Biochemist: The surface this nanobody covers is an acidic patch of loops and strands on translation initiation factor 1A 1 from Halobacterium salinarum.

The target is: MSDDGGGRKNLRMPEDDEVFAEVTDMLGANRVQVRCADGEERTARIPGRMQKRIWIREDDIVLVEPWDWQDDKADVTWRYEKSDADQLREEGHIE

The starting binder is: QVQLQESGGGLVQAGGSLRLSCTTSGRTSFLKFLSWFRQAPGEEREFVGAISWSGGTTYYADSVKGRFTISRDNAKNTFYLQMNSLKTEDTAVYYCAAAAIKRRFDRAGKIKYWGQGTQVTVSS

Here is the predicted structure of the unmutated complex.
């Protein structure tokens, strides 16, 4: 057995310009609606590099970086796996 | 539902000192910076300084560097603005504000969470 049975993963935490968000709607054209931890709702763009490698769905937990010039817009920067999102909730980082 | 409440304002003679407090409550886990701004009559809100929520990094406006210090009380969710060597031009209403996004800590128009303000008056 190679694991210690009690270790936690090192989860990616938001950088200084990122916030946690929950995907609330799929908008098409590589965009999603998100409810952000700072209380804002935003339209987030999924960058092309992520579109080819991951599939973002309603209810996923993501990190977003709000646009500097338009606060109701953002870029998705990370998508959490369901188990990692569950760990974030257990540790009190998100709801 | 972030609440910020300033206290500690008052009347002080030039050259004196005053310490302001900003007590934070509500859901604050997403906040990145606590900032102080001030507003003199007829002027826009001016950035004074900021501290990261973790307490490790501070920034100050040039006009207050060396005279003002921002700190945090880990146990009480309270932030402080220590103002020394006060000048009459420091007279203003002082506000604490909280930014969820680091790059917005010094941009009053981009910050959502504000206290009510506390008056500081520096007499000559």
């Amino acid at each position: 057995m190679s694991d210690d049975g009690g270790g936690r993963k090192n989860l990616r935490m938001p950088e200084d310009d990122e916030v946690f968000a929950e995907v609330t709607d799929m908008l098409g054209a590589n965009r999603v609606q998100v409810r952000c931890a700072d209380g804002e709702e935003r339209t987030a763009r999924i960058p092309g590099r992520m579109q080819k490698r991951i599939w973002i769905r309603e209810d996923d937990i993501v990190l977003v970086e709000p646009w500097d010039w338009q606060d109701d817009k953002a870029d998705v920067t990370w998508r959490y796996e369901k188990s990692d999102a569950d760990q974030l909730r257990e540790e009190g980082h998100i709801e | 539902q972030v609440q910020l409440q300033e206290s500690g304002g008052g009347l002080v003679q030039a050259g004196g000192s005053l310490r302001l407090s900003c007590t934070t409550s509500g859901r604050t886990s997403f906040l990145k910076f606590l900032s102080w701004f001030r507003q003199a009559p007829g002027e826009e809100r001016e950035f004074v300084g900021a501290i990261s929520w973790s307490g490790g990094t501070t920034y100050y406006a040039d006009s207050v560097k060396g005279r003002f210090t921002i700190s945090r009380d880990n146990a009480k969710n309270t932030f402080y603005l220590q103002m020394n060597s006060l000048k009459t031009e420091d007279t203003a209403v002082y506000y604490c504000a909280a930014a969820a996004i680091k790059r917005r800590f010094d941009r009053a128009g981009k910050i959502k969470y504000w206290g009510q303000g506390t008056q500081v008056t520096v007499s000559s």

Structural biologist: Every structure and binding outcome here is computed, not measured. Numbering runs sequentially along each chain, without an antibody scheme. Substitutions are always in the binder, and each mutant is compared with the working design, the best so far.

Biochemist: R27 grazes target A37, H93 and E95, and F30 rests against target A37 and D38. Do R to K at position 27 and F to K at position 30 make the binder stick better?

Structural biologist: No, predicted binding is far worse. No reliable pose emerges, and neither substitution can be blamed alone.

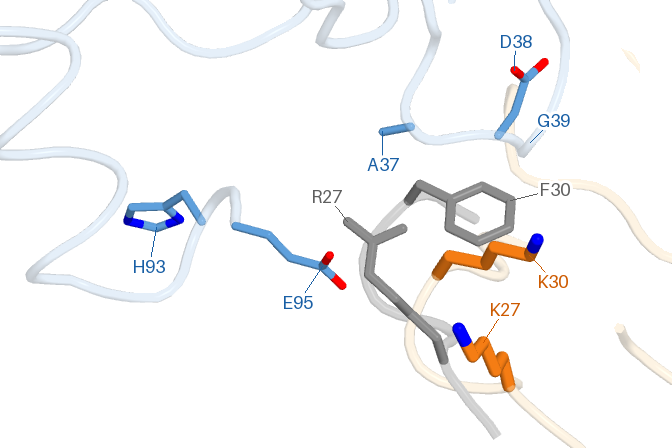
R to K at position 27 and F to K at position 30 near target A37, D38 and E95, with old side chains gray, new ones orange and target residues blue. These views use one predicted model apiece and draw its polar contacts as dashes; the text follows the consensus of the predictions, so the two can differ.

Biochemist: Say what F to R at position 30 does alone, replacing that same ring.

Structural biologist: It loosens the predicted interaction and leaves the placement uncertain. The ring's packing probably matters more than adding a charge near target D38.

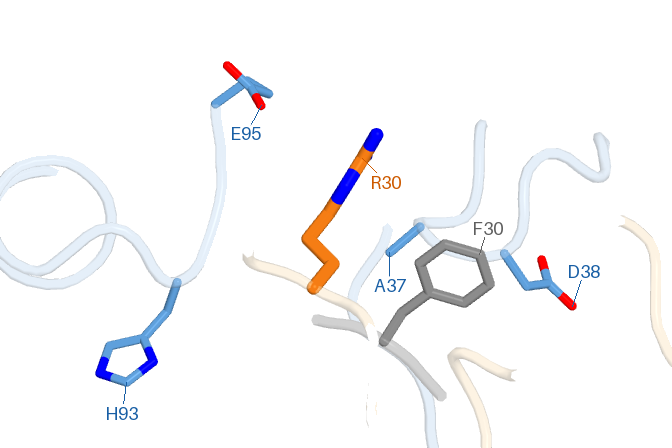
F to R at position 30, near target A37 and D38.

Biochemist: K102 forms a salt bridge with target D16, and R103 with target D17, E65 and D68. Are K to N at position 102 and R to K at position 103 likely to reinforce the interaction?

Structural biologist: No, it is predicted to be severely undermined, with no dependable pose. Asparagine lacks the charge, and lysine may not span several carboxylates as arginine does.

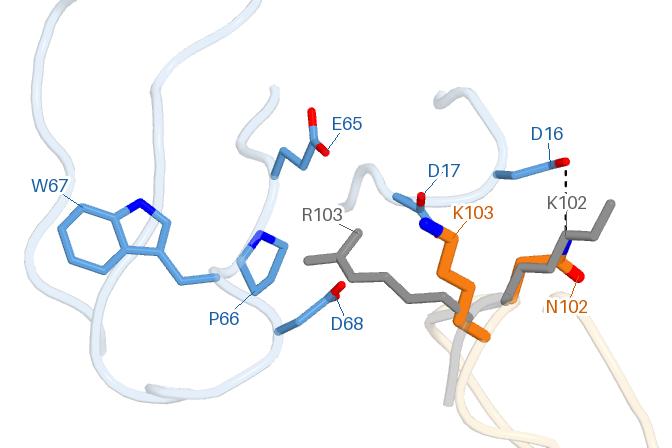
K to N at position 102 and R to K at position 103, near target D16, D17, E65 and D68.

Biochemist: R104 bonds to the target's W67 backbone and pairs with its D71, but lies near its positive R42. Does R to E at position 104, with F to I at position 30, compromise recognition?

Structural biologist: No, predicted recognition is about the same, so neither is kept. I30 still touches target A37, while E104 sits near target D71, perhaps trading one repulsion for another.

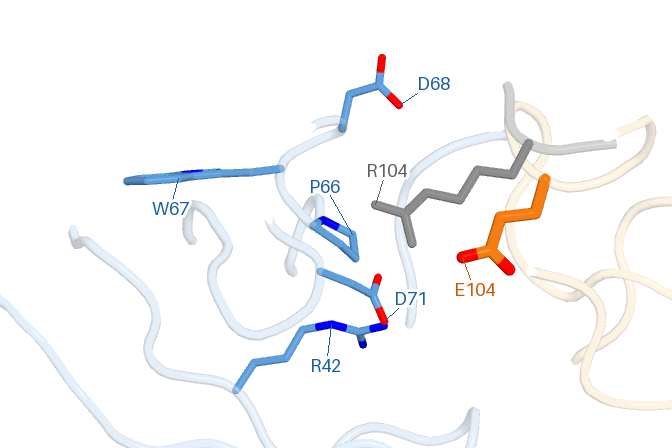
R to E at position 104, near target R42 and D71.

Biochemist: K32 hydrogen-bonds to the backbone of target E15 and E18. Would K to Y at position 32 compromise the hold?

Structural biologist: Unlikely; the modelled hold stays similar. Y32 lies against target P14, and binder I101 gains packing while R103 loses some contacts, so the changes may cancel.

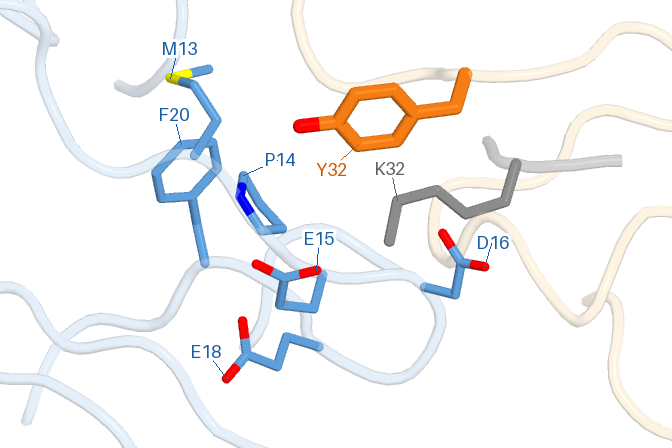
K to Y at position 32, near target P14, E15 and E18.

Biochemist: K110 hydrogen-bonds to the target's D68 backbone. Does K to N at position 110 improve binding?

Structural biologist: No, predicted binding worsens, and the pose is uncertain. A short, neutral side chain may serve this acidic loop poorly.

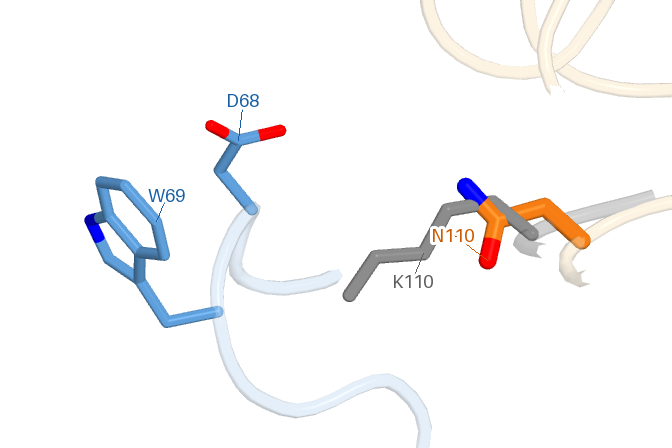
K to N at position 110, near target D68 and W69.

Biochemist: Say what F to K at position 30 and K to Y at position 102 do, given the old contacts with target A37, D38 and D16.

Structural biologist: They greatly loosen the predicted interaction, leaving no trustworthy pose. Losing ring packing and a positive charge together could explain it.

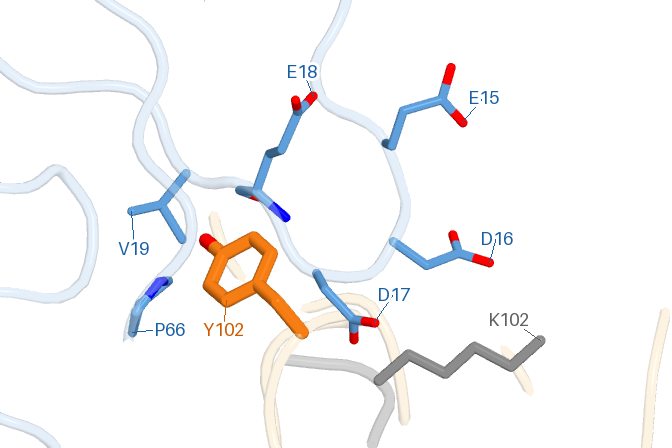
K to Y at position 102, overlaid on the working design's pose near target D16 and D17.

Biochemist: Is F to M at position 30, again facing target A37 and D38, likely to reinforce the interaction?

Structural biologist: No, it is predicted to be undermined, with no settled placement. Hydrophobicity alone seems insufficient, so shape may matter.

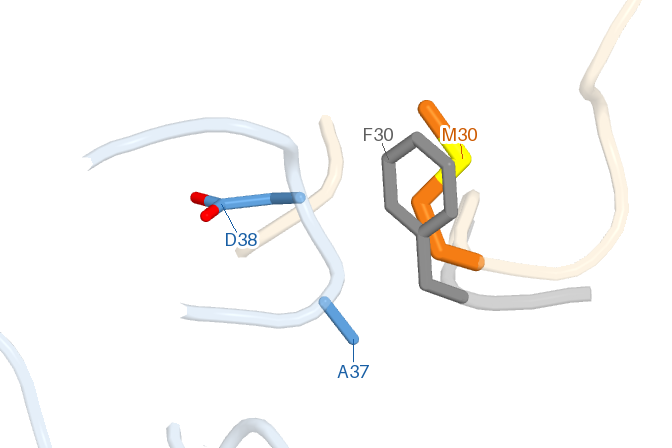
F to M at position 30, near target A37 and D38.

Biochemist: Besides its salt bridge, K102 bonds through its backbone to target D16 and D17. Does K to R at position 102 compromise recognition?

Structural biologist: No, predicted recognition is essentially unaffected. The salt bridge goes, but the backbone bonds and packing against D16 persist, and apparently suffice.

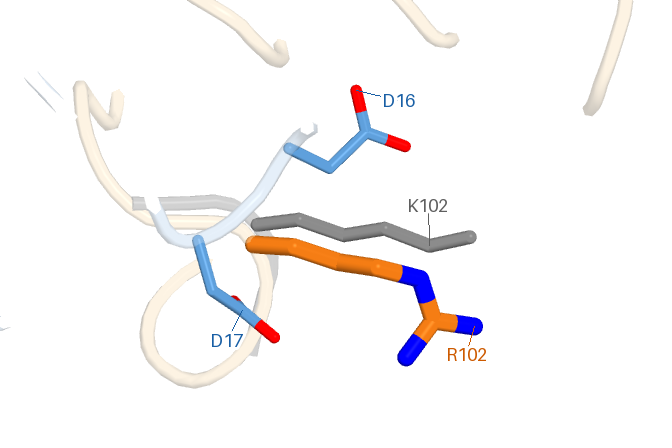
K to R at position 102, near target D16 and D17.

Biochemist: R107 pairs with target D68. Would R to K at position 107 compromise the hold?

Structural biologist: Unlikely; the computed hold hardly changes. K107 makes no lasting contact, suggesting that this salt bridge is dispensable.

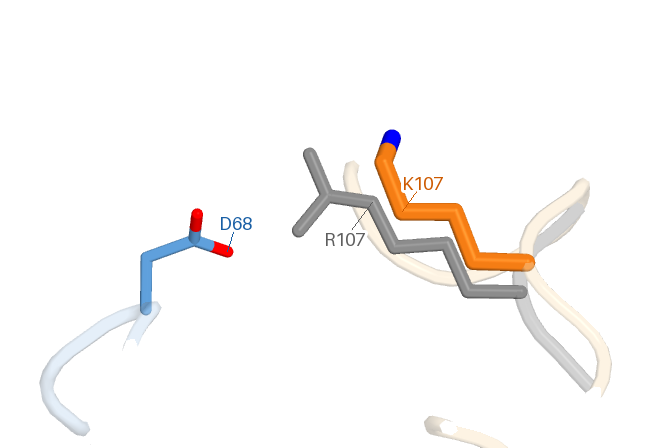
R to K at position 107, near target D68.

Biochemist: Y113 hydrogen-bonds to the target's D38 backbone. Does Y to Q at position 113 make the binder stick better?

Structural biologist: No, predicted binding stays roughly where it is. Q113 only brushes D38, but binder K112 gains a salt bridge to target D71, possibly compensating.

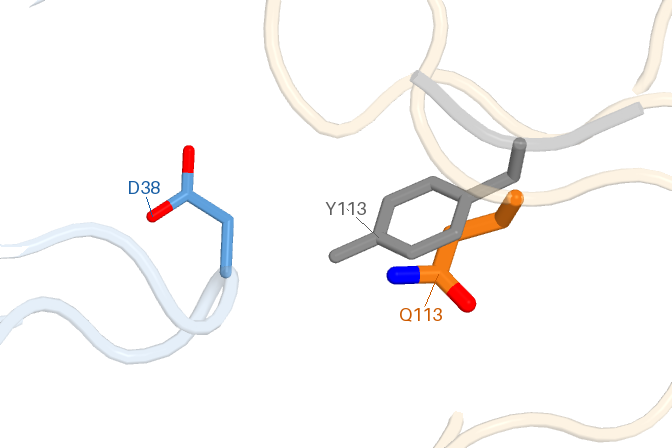
Y to Q at position 113, near target D38.

Biochemist: Say what R to H at position 103 does, where arginine engages target D17, E65, D68 and the P66 backbone.

Structural biologist: It sharply loosens the predicted interaction, and no credible pose remains. Histidine, shorter and mostly neutral, probably cannot satisfy that acidic cluster. The starting binder is still the working design.

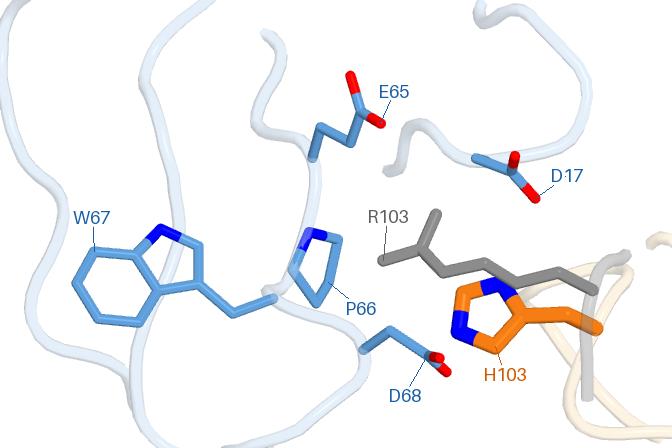
R to H at position 103, near target D17, E65 and D68.

Biochemist: R104 lies by target R42, W67 and D71, while F105 has no stable contact. Are R to Y at position 104 and F to I at position 105 likely to reinforce the interaction?

Structural biologist: Yes, reinforcement is predicted, and both enter the working design. Y104 packs and hydrogen-bonds with target D71, while I105 makes no steady contact. Binder F33 and K112 gain packing against target D16 and E40, respectively. Relieving repulsion from R42 while keeping D71 engaged may help, but neither substitution is tested alone.

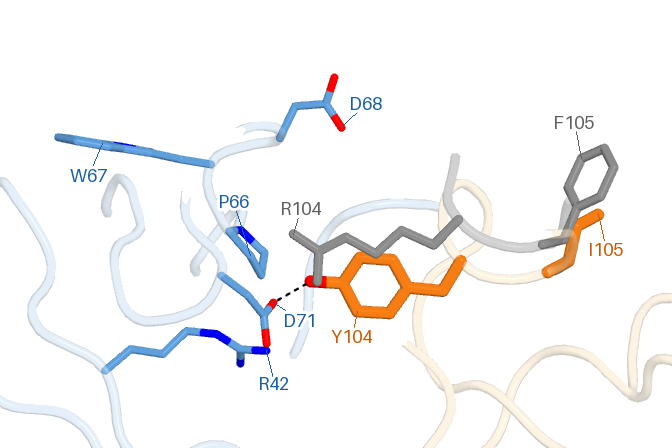
R to Y at position 104 and F to I at position 105, with target R42, W67 and D71.

Biochemist: K112 now lies against target E40 in a salt bridge. Does K to H at position 112 compromise recognition?

Structural biologist: Yes, predicted recognition suffers. H112 touches and hydrogen-bonds to E40 without the salt bridge, suggesting that charge helps here.

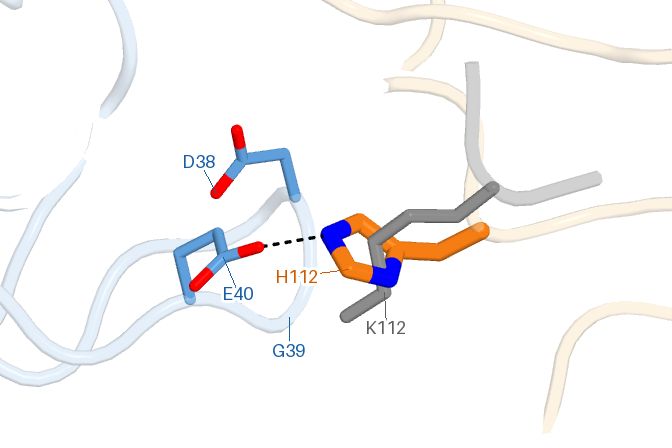
K to H at position 112, near target E40.

Biochemist: W53, in CDR2, has no persistent target contact. Would W to F at position 53 compromise the hold?

Structural biologist: Unlikely; the hold is predicted to tighten, and F53 is kept. It makes no steady contact either, though binder R27 gains a hydrogen bond to the target's A37 backbone. The effect may be indirect.

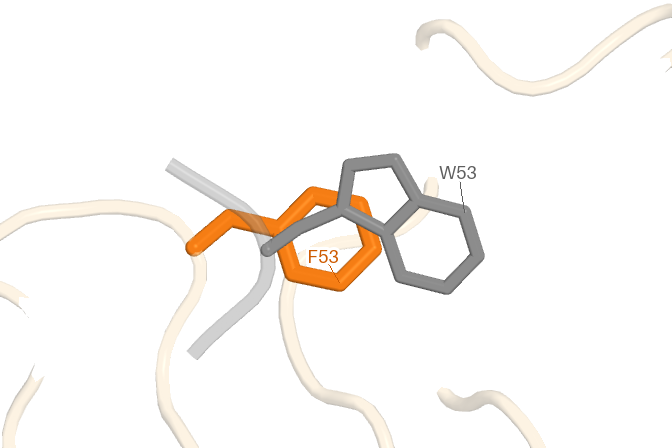
W to F at position 53, with no target residue close enough to draw.

Biochemist: L31 has no stable contact, and K102 still engages target D16 and D17. Do L to V at position 31 and K to R at position 102 improve binding?

Structural biologist: Yes, predicted binding improves, and both are carried forward. V31 stays out of steady contact, R102 keeps the backbone bonds without the salt bridge, and binder Y113 gains packing against target D38. Since R102 alone is neutral in the starting binder, the gain may depend on V31 or the intervening substitutions.

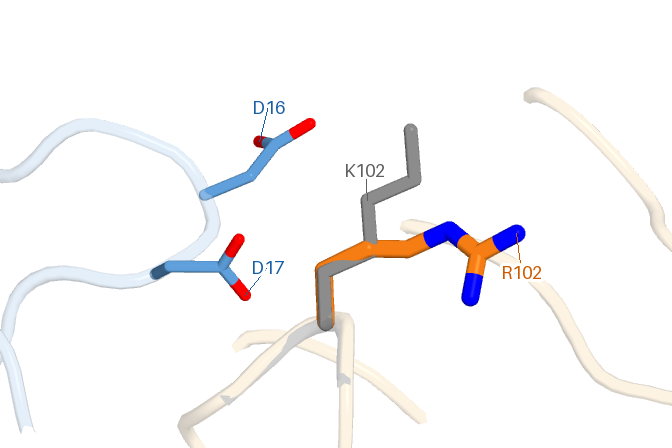
K to R at position 102, near target D16 and D17.

Biochemist: I101 nestles against target D17 and P66. Say what I to N at position 101 does.

Structural biologist: It loosens the modelled interaction drastically, with no reliable placement. A polar amide probably cannot replace the nonpolar packing against proline.

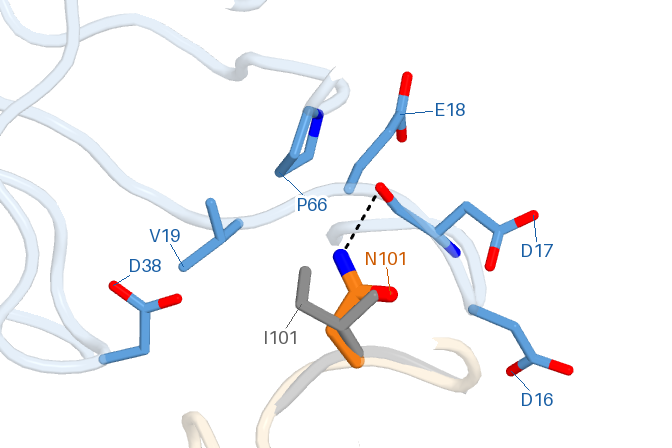
I to N at position 101, near target D17, V19 and P66.

Biochemist: Neither A108 nor I111 contacts the target consistently. Are A to P at position 108 and I to L at position 111 likely to reinforce the interaction?

Structural biologist: No, it is expected to weaken. Neither new residue makes steady contact, so the contacts do not explain it; CDR3 might change shape.

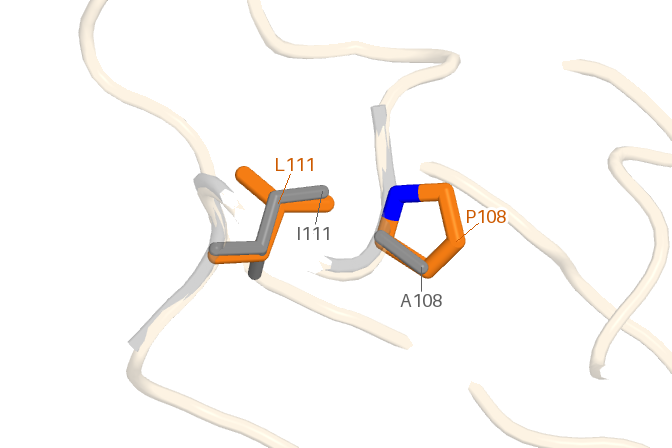
A to P at position 108 and I to L at position 111, with no target residue close enough to draw.

Biochemist: F33 rests on target D16, and A100 skims target D16, E18, V19 and D38. Do F to K at position 33 and A to M at position 100 compromise recognition?

Structural biologist: Yes, predicted recognition is badly compromised, and the pose is unresolved. Lost ring packing, crowding by methionine, or both could be responsible.

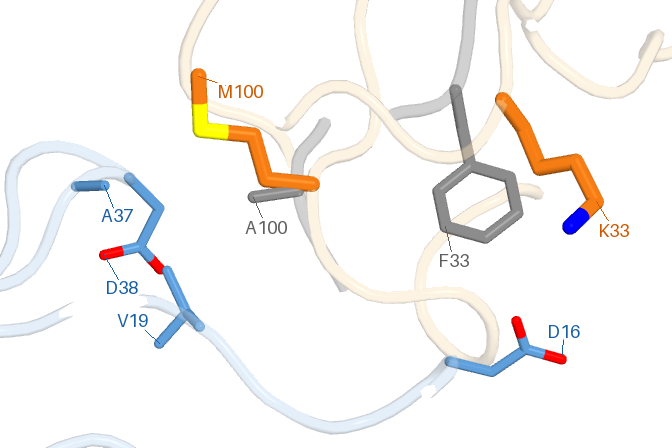
F to K at position 33 and A to M at position 100, near target D16, V19 and D38.

Biochemist: Which design is best overall?

Structural biologist: The one carrying V31, F53, R102, Y104 and I105, predicted to bind far better than the start, with a confidently modelled interface.

Its sequence is: QVQLQESGGGLVQAGGSLRLSCTTSGRTSFVKFLSWFRQAPGEEREFVGAISFSGGTTYYADSVKGRFTISRDNAKNTFYLQMNSLKTEDTAVYYCAAAAIRRYIDRAGKIKYWGQGTQVTVSS

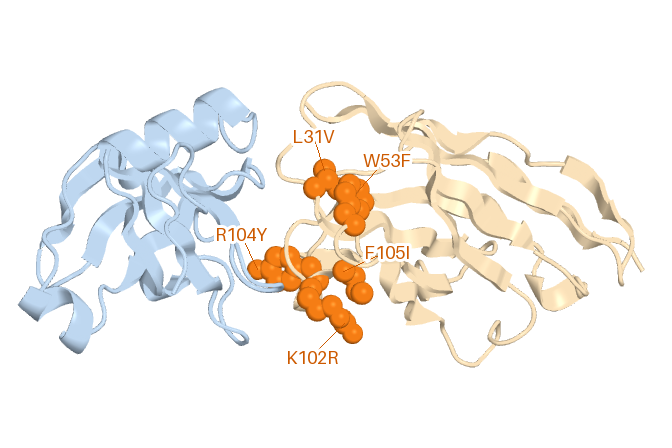
The final complex, with the target pale blue, the binder pale orange and side chains that differ from the start as orange spheres.

Biochemist: What does this target want from a binder?

Structural biologist: The predictions favor a CDR3 core with nonpolar I101 against target P66, lysine or arginine at 102 with its backbone bonded to target D16 and D17, and R103 amid target D17, E65 and D68. Around it, they favor rings at binder positions 30 and 33, though 33 is never varied alone, and lysines at 110 and 112, which finally contact target D71 and the G39 backbone, respectively. They also favor neutral Y104, alongside I105; in the final model it hydrogen-bonds to target R42. Smaller hydrophobic residues at 53, and perhaps 31, seem to help indirectly.

They disfavor a polar amide at 101, histidine at 103, losing the charge at 110 or 112, and swapping F30 for a flexible or basic side chain. Even on this acidic surface, positive charge appears useful only where it fits.